# Stepwise mutation of a minibinder against a YcfA family protein

The target was a YcfA family protein from Caldicellulosiruptor acetigenus.

Target sequence: MSHIEKLLKNLEENPKHVSFTDLDKILKYFGFERREPKGGSSHVTYSHPLLTEILTIPKGSKHVKPIYAKKALKLINELKNNFGSDKNGL

Starting binder sequence: MSAREQIRFLMRQLRRMLRRDPGNAEIQQVLQELEQGEGDDRERVRRAARVLMRLMFNAAEEEEENQ

This is the structural model for those sequences.
């Protein structure tokens, strides 16, 4: 099982136990761009060129609160459903 | 984000994937389609995004079989 697949499986199964570092790795793998707002914001944002919704996550905790982990998973699944699965049987 | 910005993103990501699999004709073909610009920009983006996302999700799963 690849490192990213392990992290993604944990995000799916255990959203209460996802580190910020691990979530960042997953999002970066799928092409999300991390940005920090100017002025030393308490949040970071993730955007994806193929999606319109962005994800904003508070900084400062080792673990991401489940609501943000679940939203990240929602966006990743949106990529899978909109692009990653062809109607031709995959 | 504009279709041209999406095309730049897709070309960058697909070129990275091609480096890991340089003989992949599917990647070569979608890159050529993005570079040559024929047809509707939105449709070109959609086709290339399908290939990219399929490769990203499949690559994660395929490493499991090698481990």
């Amino acid at each position: 099982m690849s490192h990213i697949e392990k992290l993604l499986k944990n995000l799916e199964e255990n959203p209460k136990h996802v580190s910020f570092t691990d979530l960042d790795k997953i999002l970066k793998y799928f092409g999300f761009e991390r940005r920090e707002p100017k002025g030393g914001s308490s949040h970071v944002t993730y955007s994806h060129p193929l999606l319109t919704e962005i994800l904003t996550i508070p900084k400062g905790s080792k673990h991401v609160k489940p609501i943000y982990a679940k939203k990240a998973l929602k966006l990743i699944n949106e990529l899978k459903n909109n692009f990653g699965s062809d109607k031709n049987g995959l | 984000m504009s279709a041209r910005e999406q095309i730049r993103f897709l070309m960058r990501q697909l070129r990275r994937m091609l480096r890991r699999d340089p003989g992949n004709a599917e990647i070569q073909q979608v890159l050529q389609e993005l570079e040559q610009g024929e047809g509707d920009d939105r449709e070109r983006v959609r086709r290339a995004a399908r290939v990219l996302m399929r490769l990203m999700f499949n690559a994660a799963e395929e490493e499991e079989e090698n481990q």

All structures and binding outcomes described here were computational estimates, and none was measured.

## Helix 3 and its target contacts

In step 1, the M1Q+M53E+E61D variant was expected to bind far more weakly than the starting design, which remained the template. Binder M53, in helix 3, had packed against target L79 and F83, while binder loop residue M1 lay on target P49 and binder E61 grazed target E5. The variant could not be placed reliably. A carboxylate among nonpolar side chains was the likeliest cause, although M53E was not tested alone.

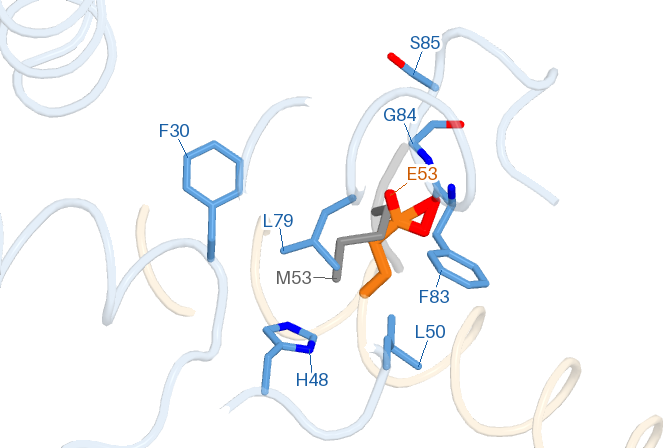
M53E near target L79 and F83, with the old side chain in gray, the new one in orange and target residues in blue. These views use one predicted model apiece and draw its polar contacts as dashes; the text follows the consensus of the predictions, so the two can differ.

In step 2, A60M was predicted to make a better binder, and this variant became the template. Alanine in helix 3 had offered only a backbone hydrogen bond to target S2. Methionine kept it, added another to target Y29, and packed against target I4, E5, L8 and Y29. Its flexible nonpolar chain apparently covered unused surface, outweighing the separation of binder F57 from target I76 and a closer approach of binder E61 to the like-charged target E5.

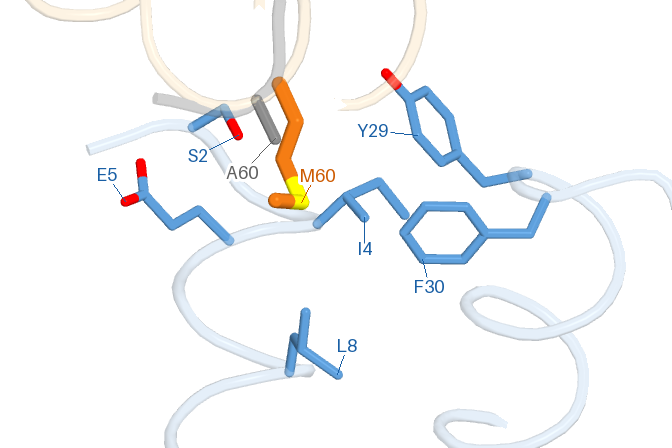
A60M among target S2, I4, E5, L8 and Y29.

Step 3 examined M60S, which diminished predicted binding and was discarded. Serine touched only target E5, giving up the rest of methionine's packing and its backbone hydrogen bonds. Binder F57 regained target I76, but binder A49 lost target L50. Together with step 2, this suggested that a short side chain could not reach target I4 and L8.

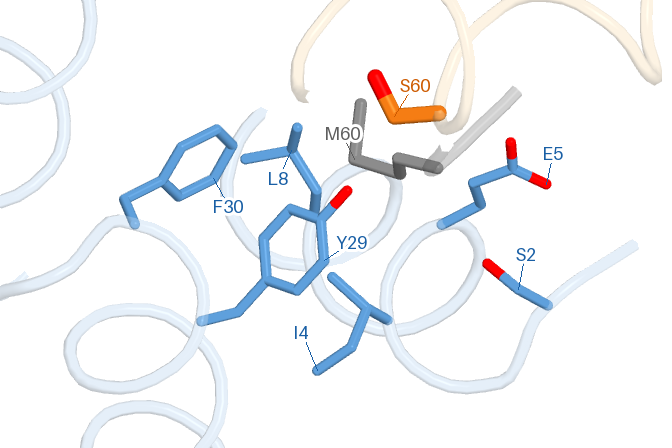
M60S beside target I4, E5, L8 and Y29.

## Helices 1 and 3 around target L50 and F83

The F9Y+E63Q mutant of step 4 was modelled to bind less avidly than the template and was dropped. Binder F9, in helix 1, had contacted target G31, H48, P49 and L50, whereas tyrosine retained only H48 and P49. Binder M56 also stopped packing against target Y29, while binder loop residue Q63 settled onto target S2. The added hydroxyl may have fitted poorly against the target's loops.

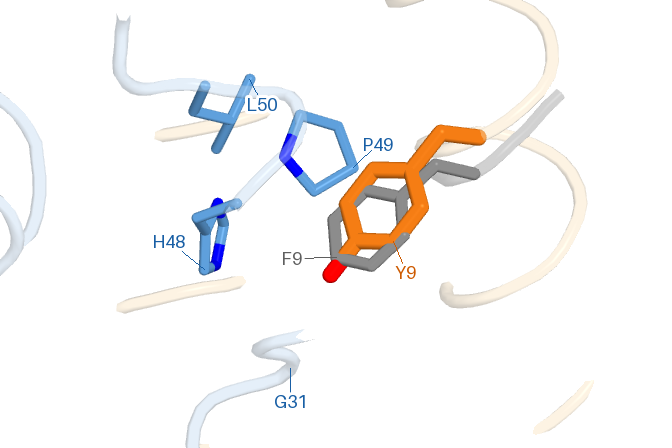
F9Y with target G31, H48, P49 and L50.

After A49R+E61Q+E64K in step 5, the binder showed a large loss in predicted affinity, and the template was retained. Binder A49, in helix 3, had nestled against target L50 and F83, a nonpolar site that a long, charged arginine probably could not occupy. No credible complex emerged, masking any benefit of removing the charge beside target E5 at binder position 61. Binder loop residue E64 had made no lasting contact.

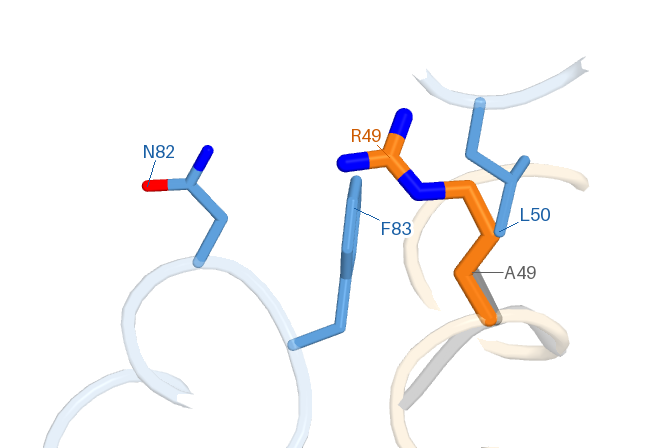
A49R laid onto the template's pose, near target L50, N82 and F83.

In step 6, the M53F variant was expected to bind about as tightly as the template and was not adopted. The ring kept methionine's contacts with target L79 and F83 and also reached target F30, H48 and L50. However, binder A49 lost target L50, and binder M60 lost its backbone hydrogen bond to target Y29. The extra packing seemed to be paid for elsewhere.

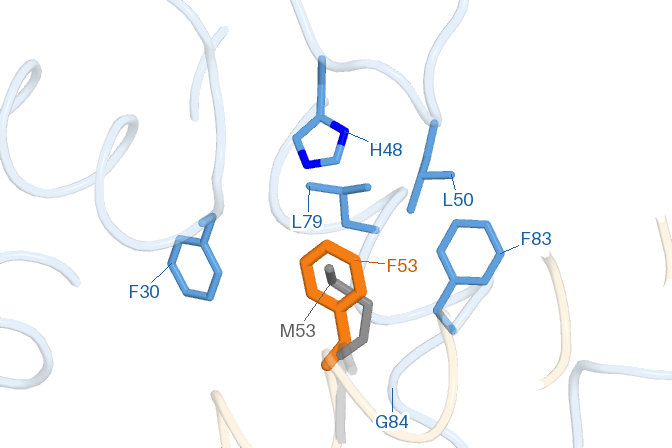
M53F among target F30, H48, L50, L79 and F83.

In step 7, L10M+M56H+E64Q was predicted to make a far poorer binder and was rejected. Binder M56, in helix 3, had lain against target Y29 and F30 with a backbone hydrogen bond to Y29. Binder L10, in helix 1, had touched target L50, and binder E64 had no steady partner. The variant found no dependable binding mode. Histidine may have been too polar for the aromatic patch, but L10M could also have contributed.

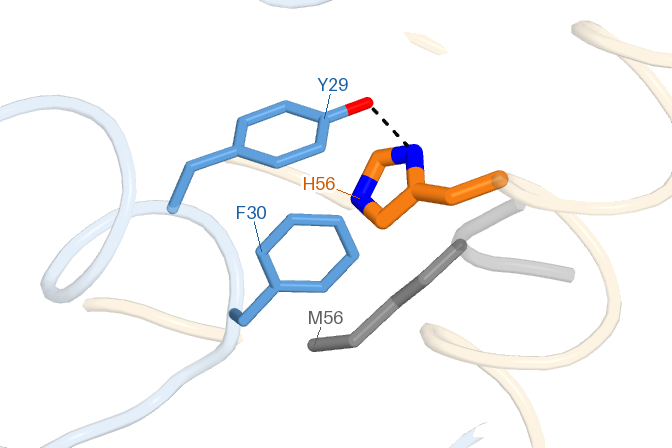
M56H next to target Y29 and F30.

Step 8 examined L10M+R46L+A59V, which greatly diminished computed binding and was not kept. Binder M10 only brushed target L50, where leucine had packed, and binder F9 lost L50 too. In helix 3, positions 46 and 59 remained marginal to target F83 and Y29, respectively, and binder E61 moved away from target E5. Looser packing around target L50 was a plausible cause, though these modest changes did not fully explain so large a drop.

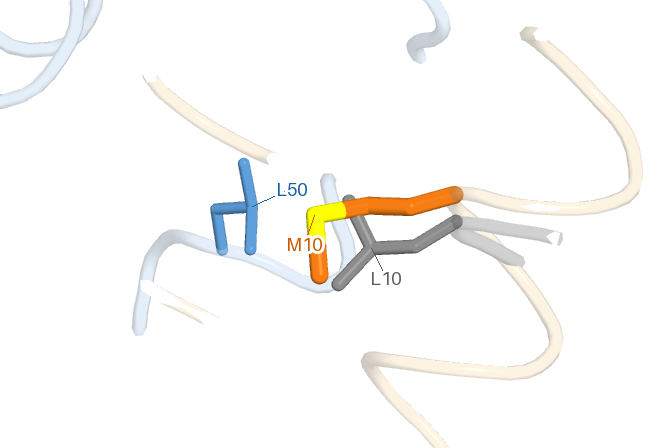
L10M beside target L50.

The A49L+F57I mutant of step 9 was modelled to bind far less avidly, leaving the template in place. In helix 3, A49 had contacted target L50 and F83, and F57 had contacted target F30 and K80. The variant's placement was uncertain although both replacements were nonpolar. This pointed to shape: crowding at position 49, loss of the ring at position 57, or both.

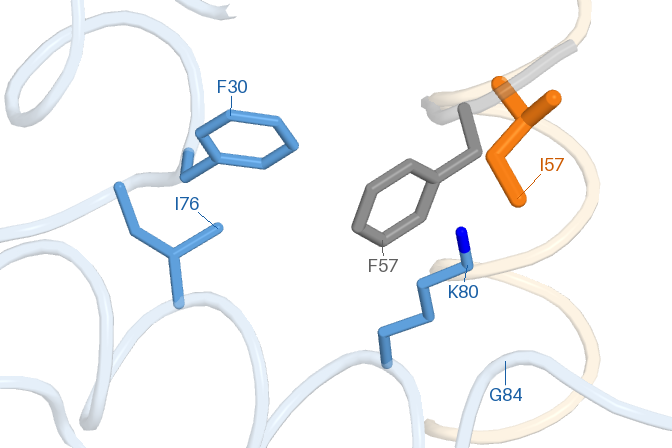
F57I from step 9 laid onto the template's pose, with target F30, I76 and K80.

After A49R+F57I in step 10, the binder showed a large loss in predicted affinity, and neither mutation was carried forward. The same contacts were at stake as in step 9, and again no reliable complex formed. Steps 5, 9 and 10 had all enlarged binder A49, suggesting little room against target L50 and F83, although none isolated that change.

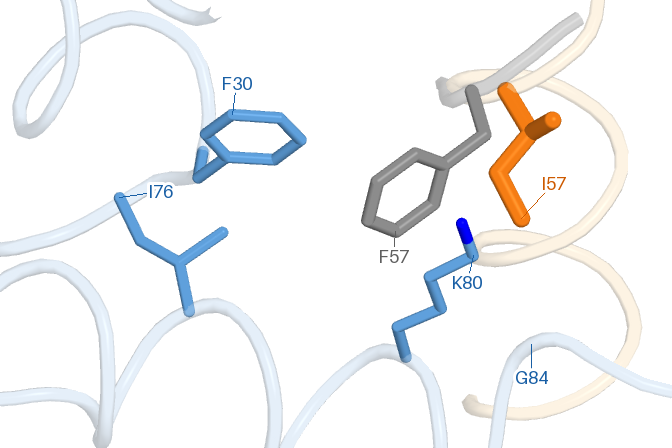
F57I from step 10 superimposed on the template's pose, near target F30, I76 and K80.

In step 11, the F9Y+L10S variant was expected to bind more weakly than the template and was set aside. Binder Y9 held target H48, P49 and L50 but lost G31, as in step 4. Binder S10 scarcely reached target L50, which leucine had packed against. Both mutations made this face of helix 1 more polar, which probably suited the target's proline and leucine less well.

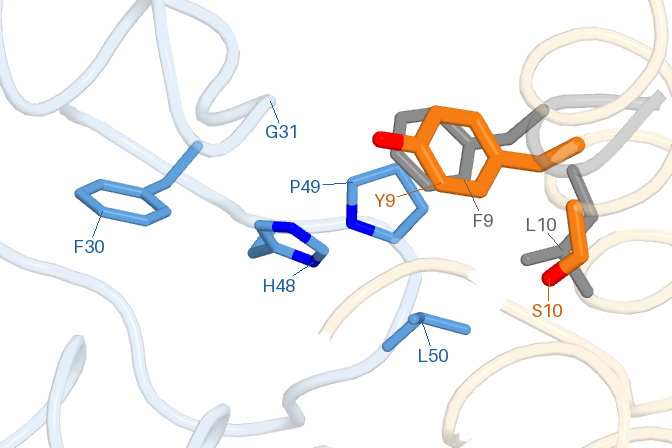
F9Y+L10S facing target G31, H48, P49 and L50.

In step 12, M53I+M56L was predicted to make a better binder, and both mutations entered the template. Binder I53 kept target L79 and F83 and added L50. Binder L56 reproduced methionine's packing against target Y29 and F30 and its backbone hydrogen bond to Y29. Branched side chains have less flexibility to lose on binding than methionine, which may have helped, but the two contributions could not be separated.

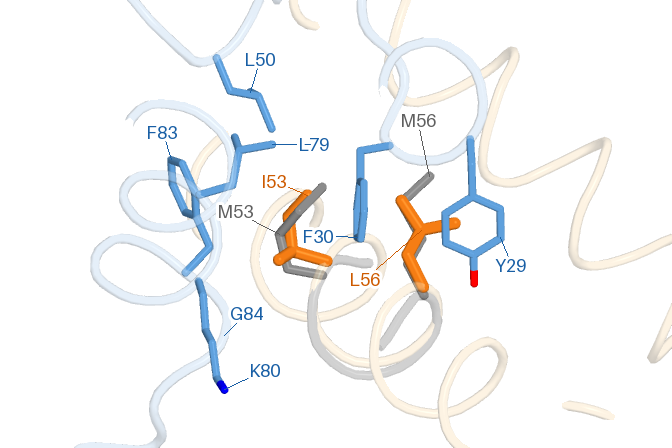
M53I+M56L with target Y29, F30, L50, L79 and F83.

Step 13 examined L10I+I53W+E64R, which sharply diminished predicted binding and was discarded. In the template, binder L10 and I53 both met target L50, with I53 also against target L79 and F83. Binder E64 now touched target M1 and hydrogen-bonded to its backbone. The variant had no well-defined position. Tryptophan may have overfilled a site that had tolerated phenylalanine, though the other mutations could not be excluded.

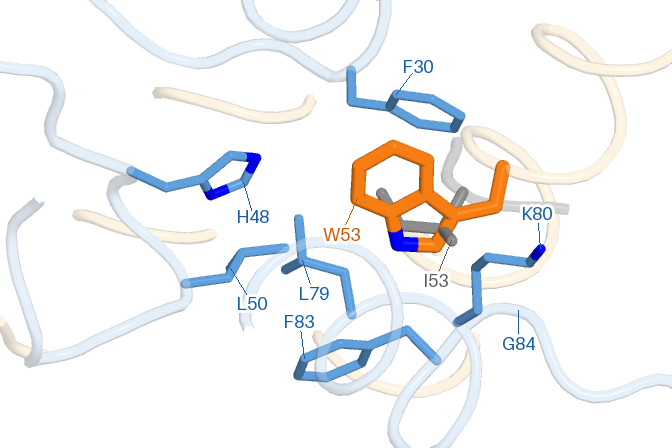
I53W among target F30, H48, L50, L79 and F83.

## The interface rim and adjoining helical positions

The E61R+E64F mutant of step 14 was modelled to bind much as the template did and was not adopted. Binder R61, in helix 3, packed against target E5, which glutamate had only skimmed, but formed no salt bridge. Binder F64 gave up glutamate's contacts with target M1. Either the changes cancelled or these peripheral positions mattered little.

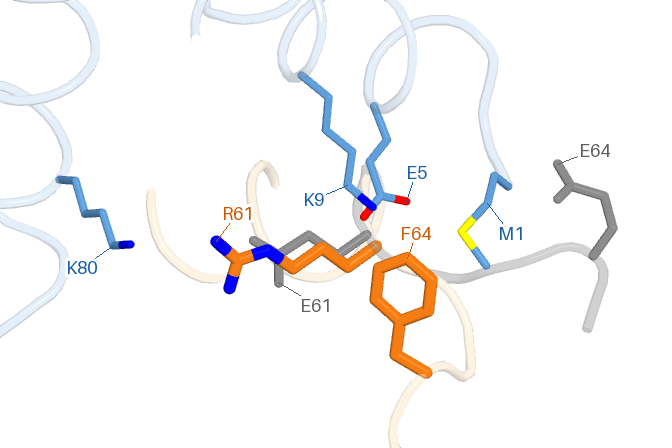
E61R+E64F near target M1, E5, K9 and K80, with the old binder laid onto the new pose.

After L56N+F57Y+M60L in step 15, the binder showed a large loss in computed affinity, so the template stood. All three original helix 3 residues had touched target F30, with F57 extending to target I76 and K80 and M60 to target I4 and L8. No trustworthy arrangement was found for the variant. Added polarity at positions 56 and 57 probably disrupted this nonpolar cluster, and leucine may have lacked methionine's reach.

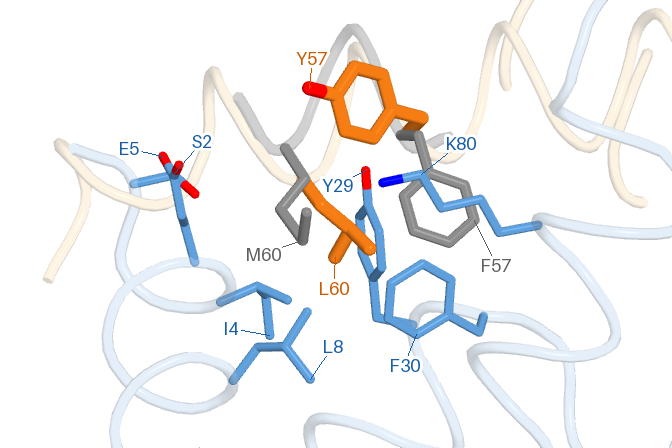
F57Y+M60L laid onto the template's pose, with target I4, L8, Y29, F30 and K80.

In step 16, the L10M+R12H+R50I variant was expected to bind far more weakly and was rejected. In helix 1, H12 lost arginine's salt bridge to target E33, and M10 lost target L50. In helix 3, I50 kept target F83 and gained L50. The binder shifted: its M1 and Q6 left target P49, and its F9 exchanged target H48 for K28. New contacts from binder I53 and F57 apparently could not compensate for dislodging helix 1.

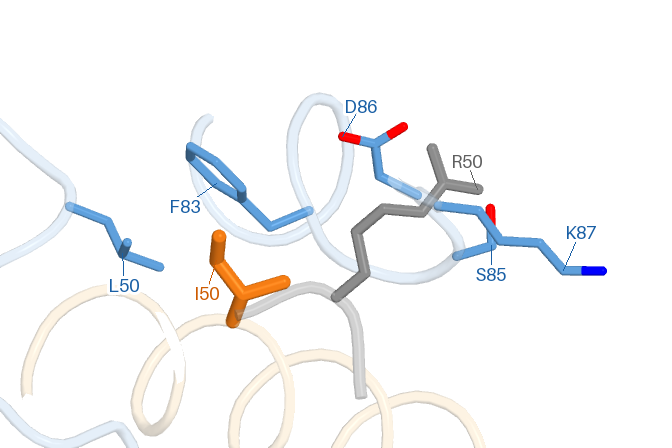
R50I near target L50, F83 and S85.

In step 17, R50N+F57I was predicted to leave binding essentially unchanged, and the template was kept. Binder N50 replaced packing against target F83 with hydrogen bonds to the backbone of target F83 and S85. Binder I57 retained target K80 but lost F30 and I76, while binder I53 traded target L50 for G84. The new bonds may have offset the lost packing. Tolerance of F57I here further implicated binder position 49 in steps 9 and 10.

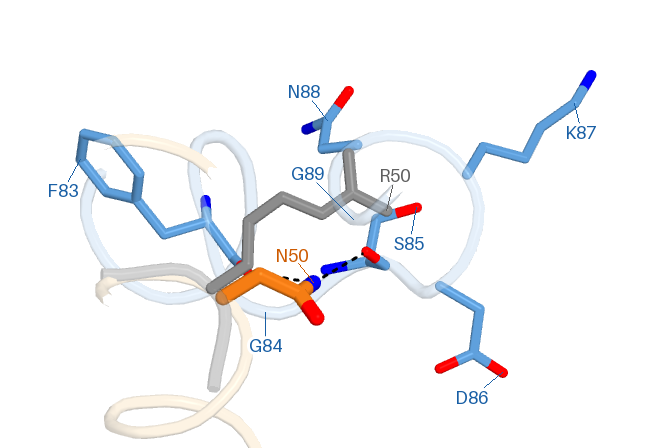
R50N alongside target F83, G84 and S85.

Step 18 examined M1P+Q36A+E62H, which enhanced predicted binding and became the template. Binder P1 rested on target P49, as methionine had. Position 36, in helix 2, had no steady contact before or after, and H62, in helix 3, lost a glancing contact with target S2. Binder E63 gained a backbone-to-backbone hydrogen bond with target S2. That bond or a stiffer binder N-terminus may have helped, but the contacts did not clearly explain the gain.

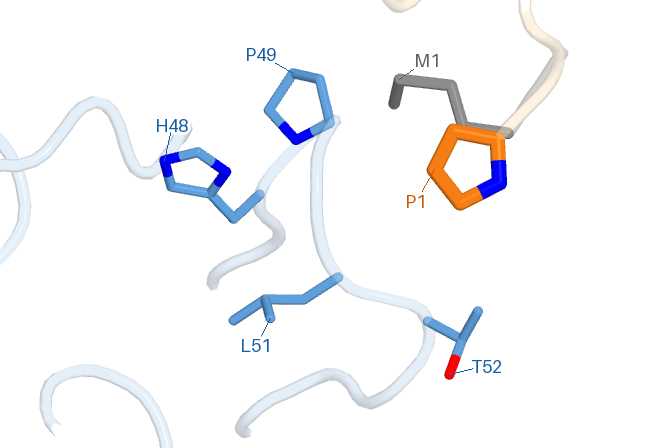
M1P near target H48, P49, L51 and T52.

The L10M+I53M+M60R mutant of step 19 was modelled to bind far less avidly than the template and was dropped. Binder L10 and I53 had shared target L50, and binder M60 had covered target I4, E5, L8, Y29 and F30. No convincing complex remained. Methionine at position 53 had been compatible with earlier templates, so the likelier causes were a charge at the largely nonpolar site of position 60, and L10M.

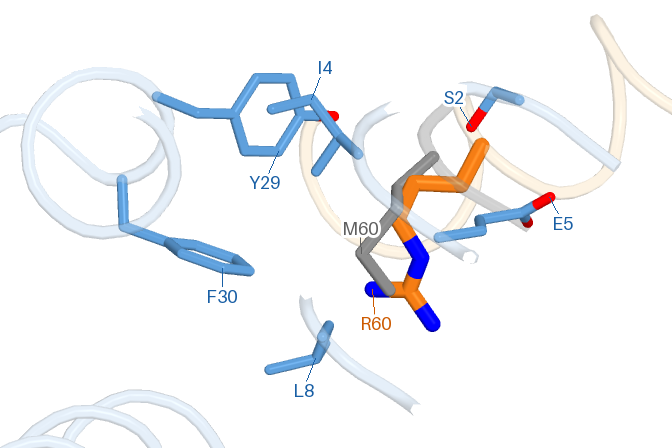
M60R among target I4, E5, L8, Y29 and F30.

## The whole interface

The best design came from step 18. It carried M1P+Q36A+M53I+M56L+A60M+E62H and was predicted to bind far better than the starting design, with a confidently modelled interface.

Final binder sequence: PSAREQIRFLMRQLRRMLRRDPGNAEIQQVLQELEAGEGDDRERVRRAARVLIRLLFNAMEHEEENQ

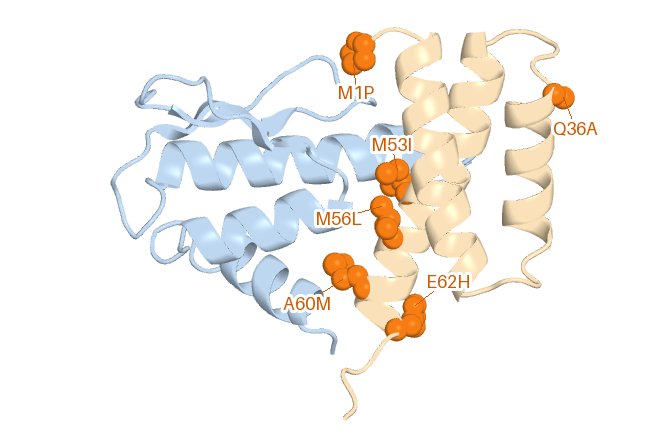
The final complex, with the target in pale blue, the binder in pale orange and side chains that differ from the start as orange spheres.

The predictions favored a nonpolar stripe along binder helix 3, sized to fit each site. It comprised a small alanine at 49 against target L50 and F83, isoleucine at 53 against target L50, L79 and F83, and leucine at 56 against target Y29 and F30. Methionine at 60, reaching target I4 and L8, gave the only gain traced to a single mutation. Binder F57 extended the stripe, although isoleucine was tolerated there alongside R50N.

In helix 1, the favored arrangement kept F9 and L10 against the target loop around L50, flanked by a hydrogen bond from binder Q6 to the backbone of target P49 and a salt bridge from binder R12 to target E33. Binder positions 61 and 64 appeared more permissive. Mostly on the evidence of combined mutations, the predictions argued against enlarging binder position 49, replacing L10, adding a hydroxyl to F9, placing tryptophan at 53, or introducing polar or charged side chains at 53, 56 or 60.